The target was the signal recognition particle 19 kDa protein from a Candidatus Bathyarchaeota archaeon.

Target sequence: MKLKNRVIVWLVYLDSKRSRRSGRRLPRDIAVDNPKLEELIEAAKKLNLNPEAYPNKAYPRSWWDETGYIIVDKKWPKQELLKKLAEEIAKIRIDKSKMISR

Starting nanobody, numbered sequentially along the chain: EVQLVESGGGLVQPGGSLRLSCAASGRTFSTFNSGWYRQAPGKGRELVAGITNDGGNTGYADSVKGRFTISRDNAKNTLYLQMNSLRPEDTAVYYCAFVEFNDDDYHPSEKRYWGQGTLVTVSS

Backbone model:
Amino acid sequence: MKLKNRVIVWLVYLDSKRSRRSGRRLPRDIAVDNPKLEELIEAAKKLNLNPEAYPNKAYPRSWWDETGYIIVDKKWPKQELLKKLAEEIAKIRIDKSKMISR
Amino acid sequence: EVQLVESGGGLVQPGGSLRLSCAASGRTFSTFNSGWYRQAPGKGRELVAGITNDGGNTGYADSVKGRFTISRDNAKNTLYLQMNSLRPEDTAVYYCAFVEFNDDDYHPSEKRYWGQGTLVTVSS
Repeated sequence: MKLKNRVIVWLVYLDSKRSRRSGRRLPRDIAVDNPKLEELIEAAKKLNLNPEAYPNKAYPRSWWDETGYIIVDKKWPKQELLKKLAEEIAKIRIDKSKMISR
Repeated sequence: EVQLVESGGGLVQPGGSLRLSCAASGRTFSTFNSGWYRQAPGKGRELVAGITNDGGNTGYADSVKGRFTISRDNAKNTLYLQMNSLRPEDTAVYYCAFVEFNDDDYHPSEKRYWGQGTLVTVSS
């Protein structure tokens, strides 16, 4: 069954520590250092993308790592969607740092 | 559809070496990602090593890094595992696995094919 207006986002797409051959789809300077699937889920929720999470799934080019993916509403072209998700993860990290930075 | 036959298992002393082979038939081997799993008595099946269909990327369990080497020969439809510096905890049934990924952007799926396994016993 096809899901219209939905797109898959693999966690590895956003990972600055991975090569493009291993799945990264953002430039390293806007990608996220060691992203967590939980952060990606939270970012997608804050952007109102209606995420569905699949945590025990592996990206084919690194199929031995089960890093997971989410399925979200395609509100933007995929490259812009990825950038917004990475930026939102960065914001989440900053907010959590402020809450515990004493 | 695809058939996988492991060979090369046996009894070996600690510190020894074995080379496992997995011969594939029935479909084009070069379309599959592949790897080795093992299952020790009373434990679940665990990944040992993985390799991409073109051999361009590999990965290893921490317990075997530096000792085991995965490789593939697509012309011979064969997957290999070179196991050096074997330890008693490497004792297990070793399975080759072929993994077919559906490149569907909506519902990525994977189909796994397994061999019957080959026993490796590391004992003095």

Every structure and every shift in binding described here came from computation, not experiment.

## Round 1: CDR3

We begin with R112S, which made the modelled interface deteriorate. The binder's R112 had only grazed the target's W63, and with serine the complex could not be placed reliably. So faint a contact did not explain the loss.

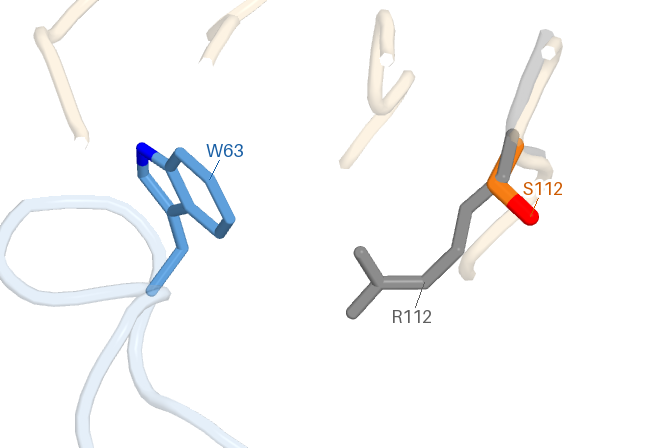
R112S beside the target's W63, with the old side chain gray, the new one orange and target residues blue. These views use one predicted model apiece and draw its polar contacts as dashes; only those that persist from model to model count as bonds in the text.

## Round 2: Two CDR3 side chains

With V99I+Y106L, the modelled interface improved, and this design became the parent. I99 rested against the target's W63, as valine had. Y106 had merely brushed the target's K2, L3 and I71, whereas leucine settled against R6 and V7. A compact aliphatic side chain may have suited that strand better, although either substitution could have contributed.

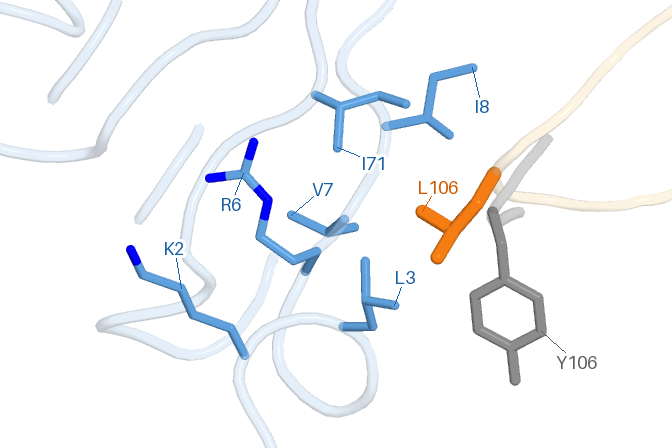
Y106L with target residues K2, L3, R6, V7, I8 and I71.

## Round 3: Aromatics in CDR3

F101W+L106Y led to a poorer modelled interface. F101 had lain against the target's P60 and W63, but the larger tryptophan kept only P60. Tyrosine at 106 held the target's R6 and let go of V7. Both positions lost a nonpolar partner, so either could have been responsible.

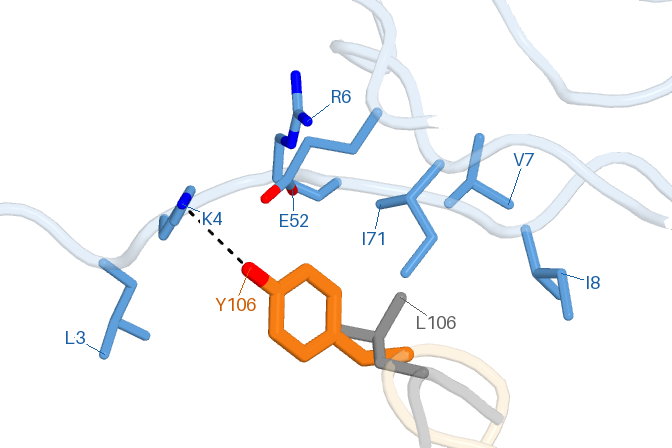
L106Y among target residues including L3, R6, V7 and I8.

## Round 4: Positions 105 and 108

The modelled interface also deteriorated with D105N+P108K. Binder position 105 skimmed the target's I8 before and after. P108 had nestled against the target's I8, W10 and Y69; lysine retained only the two aromatics, while the binder's L106 picked up I8. Proline's compact ring plausibly fitted this hydrophobic patch better than a long, charged chain.

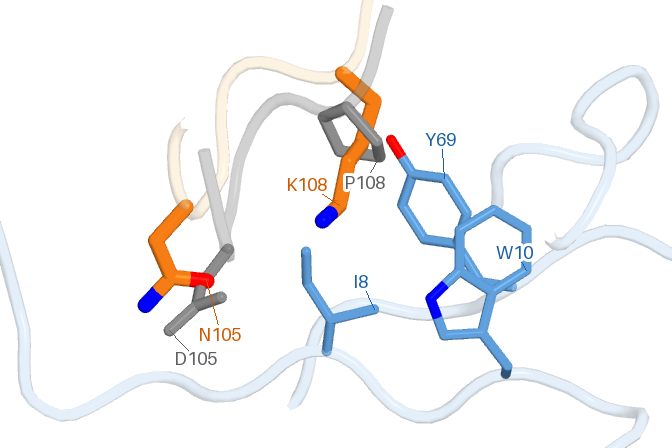
P108K and D105N near the target's I8, W10 and Y69.

## Round 5: CDR2 and CDR3

Next came D54Y+N57I+F101V+R112I, and the modelled interface deteriorated sharply. In the parent, D54 formed salt bridges with the target's R21 and R61, while N57 hydrogen-bonded to their backbones and to S22. Neither replacement side chain could do the same, and valine lacked the ring that F101 laid against the target's P60 and W63. No dependable pose emerged, and no single substitution could be blamed.

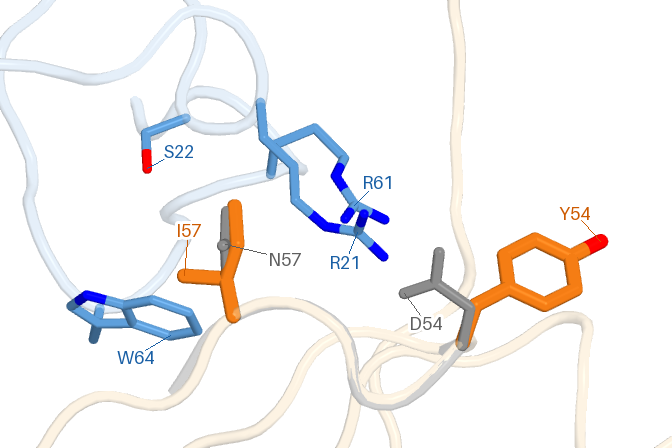
N57I and D54Y laid onto the parent's pose, with the target's R21, S22, R61 and W64.

## Round 6: Charges in CDR3

L106R+P108E left the modelled interface worse and the binding mode uncertain. The binder's L106 and P108 had together covered the target's R6, V7, I8, W10 and Y69. Charged groups are costly to bury, which may have counted against them on this largely nonpolar surface.

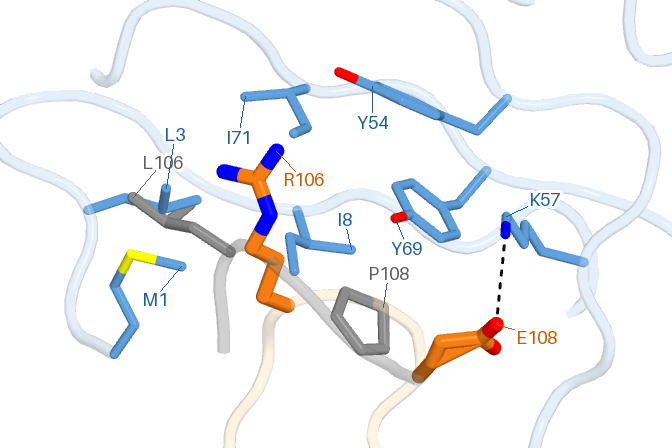
L106R and P108E with target residues including L3, I8, Y69 and I71.

## Round 7: CDR1

N33I alone caused a large deterioration in the modelled interface. The binder's asparagine had hydrogen-bonded to the backbone of the target's P60 and leaned against W63. Isoleucine gave no trustworthy pose, perhaps because its branched, wholly nonpolar shape fitted poorly beside that backbone.

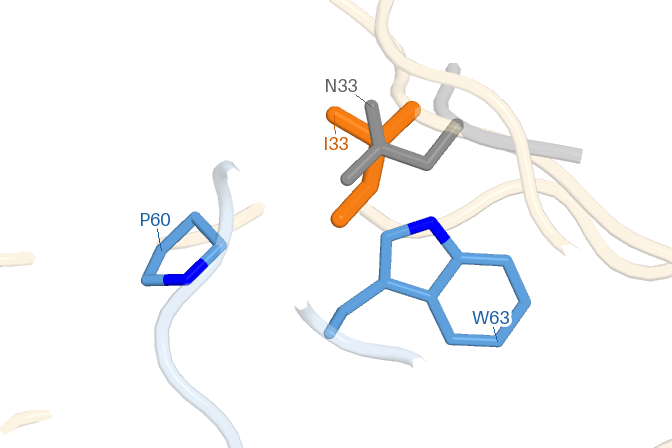
N33I next to the target's P60 and W63.

## Round 8: Positions 51 and 52

Under I51T+T52F, the modelled interface deteriorated. Binder residue 51 kept its hydrogen bond to the target's W63, as one might expect of a bond made through the backbone. Phenylalanine at 52, however, contacted the target's P60 and R61 instead of R61 and W64, and the binder's D54 lost its salt bridge to R61. The bulky ring may have disturbed its neighbours.

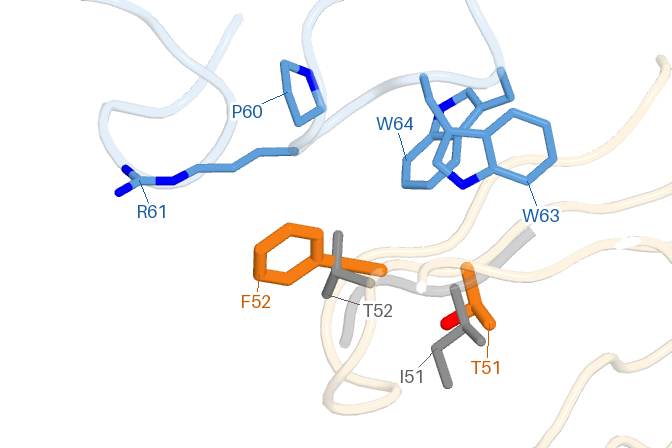
T52F and I51T with the target's P60, R61, W63 and W64.

## Round 9: Glycines in CDR2

G50Y+G59W made the modelled interface much worse, leaving no reliable pose. Both binder glycines had sat at the edge of contact with the target's W64, and G50 with W63 too. Crowding by at least one new ring was a plausible cause.

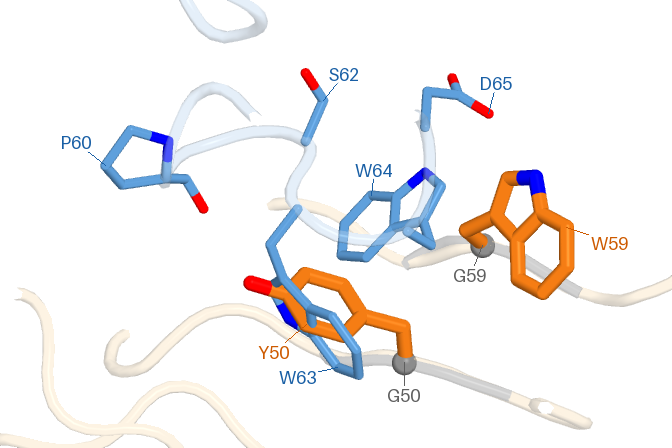
G50Y and G59W laid onto the parent's pose, near target residues including W63 and W64.

## Round 10: Position 108

On its own, P108D caused the modelled interface to deteriorate. Aspartate abandoned the target's I8, W10 and Y69 and only grazed K57. The binder's L106 also lost R6 and V7, and its N57 lost a hydrogen bond to the target's R21 backbone. Proline thus seemed both to cover the patch and to steady the wider arrangement.

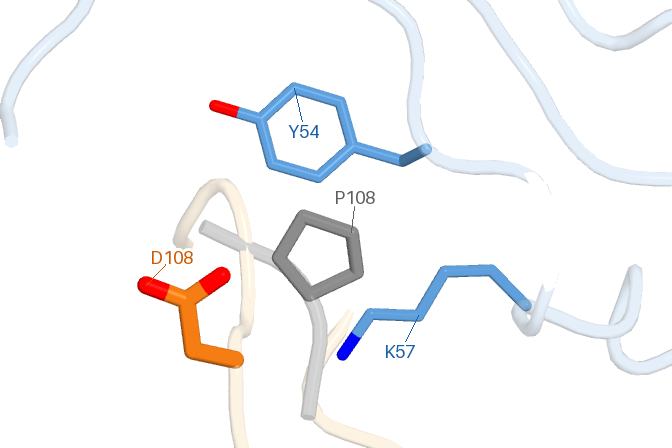
P108D near the target's Y54 and K57, with the parent binder laid onto the new pose.

## Round 11: CDR1 and CDR3

A steep deterioration of the modelled interface followed G35S+D105N. The binder's G35 had lightly touched the target's W63, and D105 its I8. The variant could not be positioned with confidence, and those slight contacts offered little explanation.

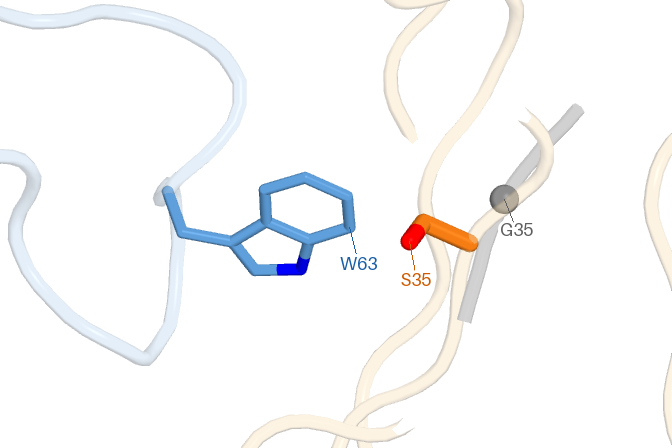
G35S beside the target's W63.

## Round 12: Position 35

G35P made the modelled interface deteriorate badly, again without a credible pose. Both replacements of this binder glycine had now fared poorly, suggesting either little room beside the target's W63 or a backbone that needed glycine's freedom.

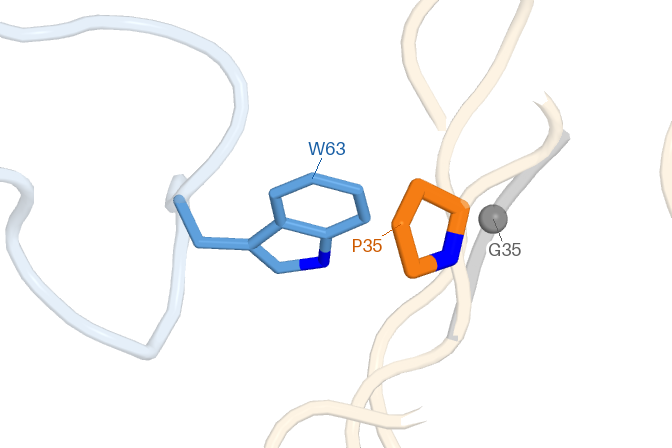
G35P laid onto the parent's pose, beside the target's W63.

## Round 13: Position 33

N33H improved the modelled interface and was carried forward. Histidine lay against the target's P60 and W63 without asparagine's hydrogen bond, and the binder's N57 lost its contacts with the target's R21. That hydrogen bond to P60 was apparently dispensable. A flat, polar ring may have matched the proline and tryptophan surfaces in a way isoleucine could not.

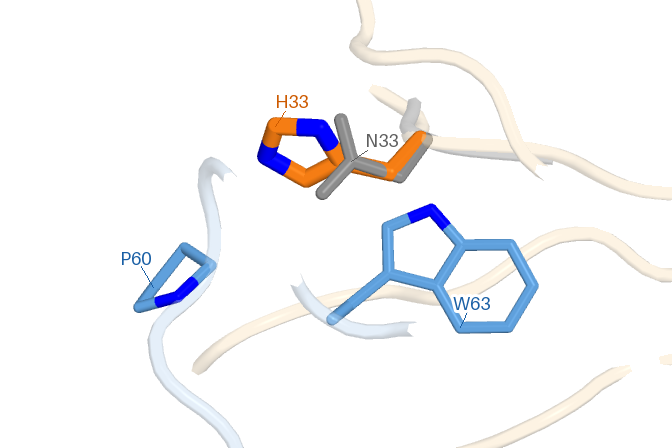
N33H against the target's P60 and W63.

## Round 14: Mostly CDR2

For G56H+N57G+G59W+D105E, the modelled interface improved, giving a new parent. H56 lay against the target's R21 and W59 against its W64, where glycines had made only glancing contact. G57 gave up asparagine's hydrogen bonds to the target's S22 and R61 backbone, while E105 still just brushed I8.

The added ring contacts may have outweighed the lost bonds, though no substitution was isolated. Since W59 was accommodated here, suspicion for round 9 shifted toward G50Y.

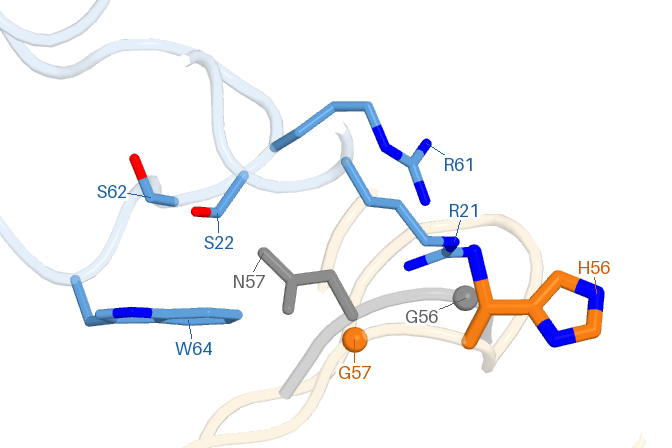
N57G and G56H with the target's R21, S22, R61, S62 and W64.

## Round 15: Positions 110 and 112

E110R+R112D brought an improvement in the modelled interface, and both substitutions were kept. E110 had skimmed the target's A58; arginine also lightly reached W63 and E66. D112 made no lasting contact, whereas R112 had grazed the target's W63 and E66. Moving the positive charge may have helped near acidic E66, but these weak contacts left the cause open.

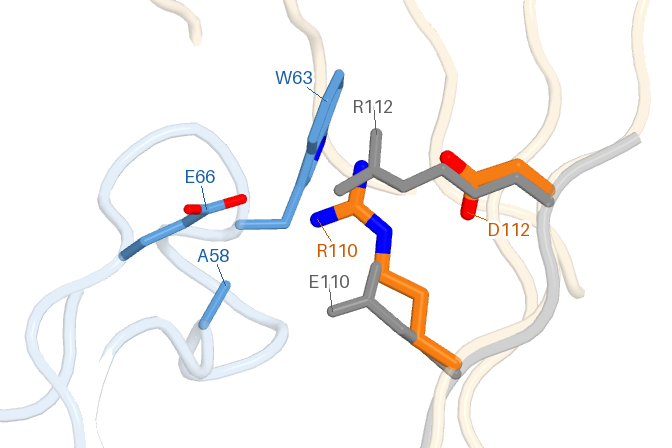
E110R and R112D near the target's A58, W63 and E66.

## Round 16: The far side of CDR3

With P108A+R110I, the modelled interface deteriorated greatly, and no convincing pose remained. Alanine offered less surface than proline for the target's I8, W10 and Y69, while isoleucine removed the positive charge near its E66. Either loss could have mattered.

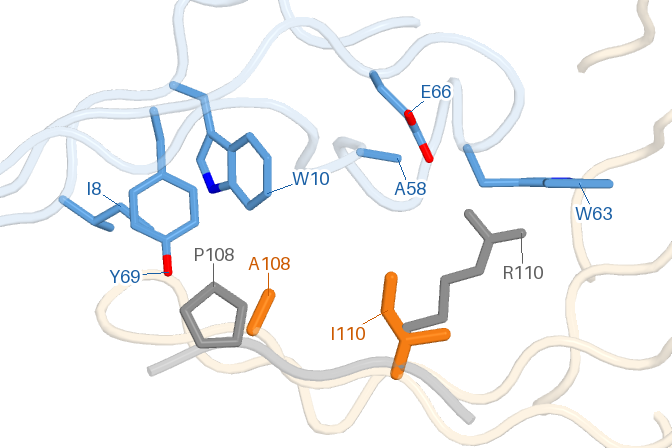
P108A and R110I with the target's I8, W10, A58, W63, E66 and Y69.

## Round 17: All three loops

S34F+D54E+I99V+P108S produced a far poorer modelled interface, with its pose unresolved. In the parent, S34 grazed the target's W63 and I99 rested against it, D54 bridged R21 and R61, and P108 covered I8, W10 and Y69. Glutamate preserved the charge at 54 but lengthened its reach, and serine removed the proline ring. The individual effects could not be separated.

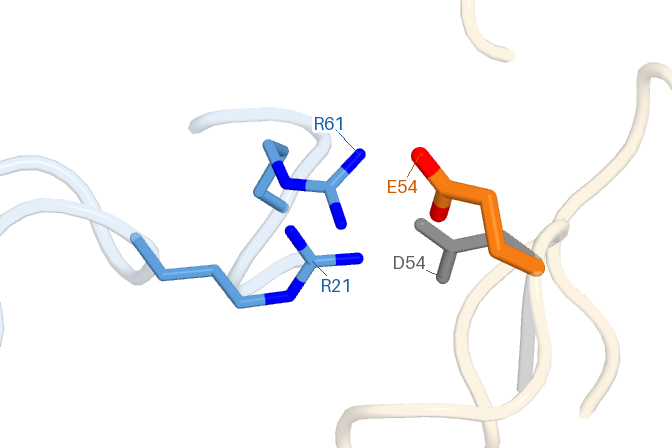
D54E laid onto the parent's pose, with the target's R21 and R61.

## What the predictions favored

The best design came from round 15 and carried V99I+Y106L+N33H+G56H+N57G+G59W+D105E+E110R+R112D. Its modelled interface was far better than the starting one, although predicted with only moderate confidence.

Final nanobody: EVQLVESGGGLVQPGGSLRLSCAASGRTFSTFHSGWYRQAPGKGRELVAGITNDGHGTWYADSVKGRFTISRDNAKNTLYLQMNSLRPEDTAVYYCAFIEFNDDELHPSRKDYWGQGTLVTVSS

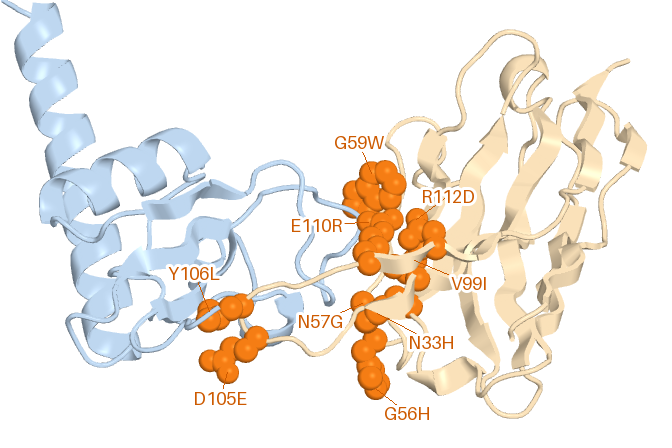
The final complex, with the target pale blue, the binder pale orange and the side chains that differ from the start as orange spheres.

The predictions favored rings and nonpolar side chains around the target's P60, W63 and W64, supplied by the binder's H33, L47, W59, I99 and F101. Small T52 and a backbone hydrogen bond from I51 completed that region. The target's R21 and R61 were paired with acidic D54, with H56 alongside R21.

At the second patch, the predictions favored leucine at binder position 106, against the target's L3, R6, V7 and I8, with H107 also meeting L3. They favored proline at 108, against the target's I8, W10 and Y69; every design that replaced it fared worse.

Single substitutions argued against isoleucine at binder position 33, proline at 35 and aspartate at 108. More tentatively, since these came in combinations, the predictions favored keeping G35 and D54, avoiding bulky rings at 50 and 52, and keeping charge away from 106 and 108.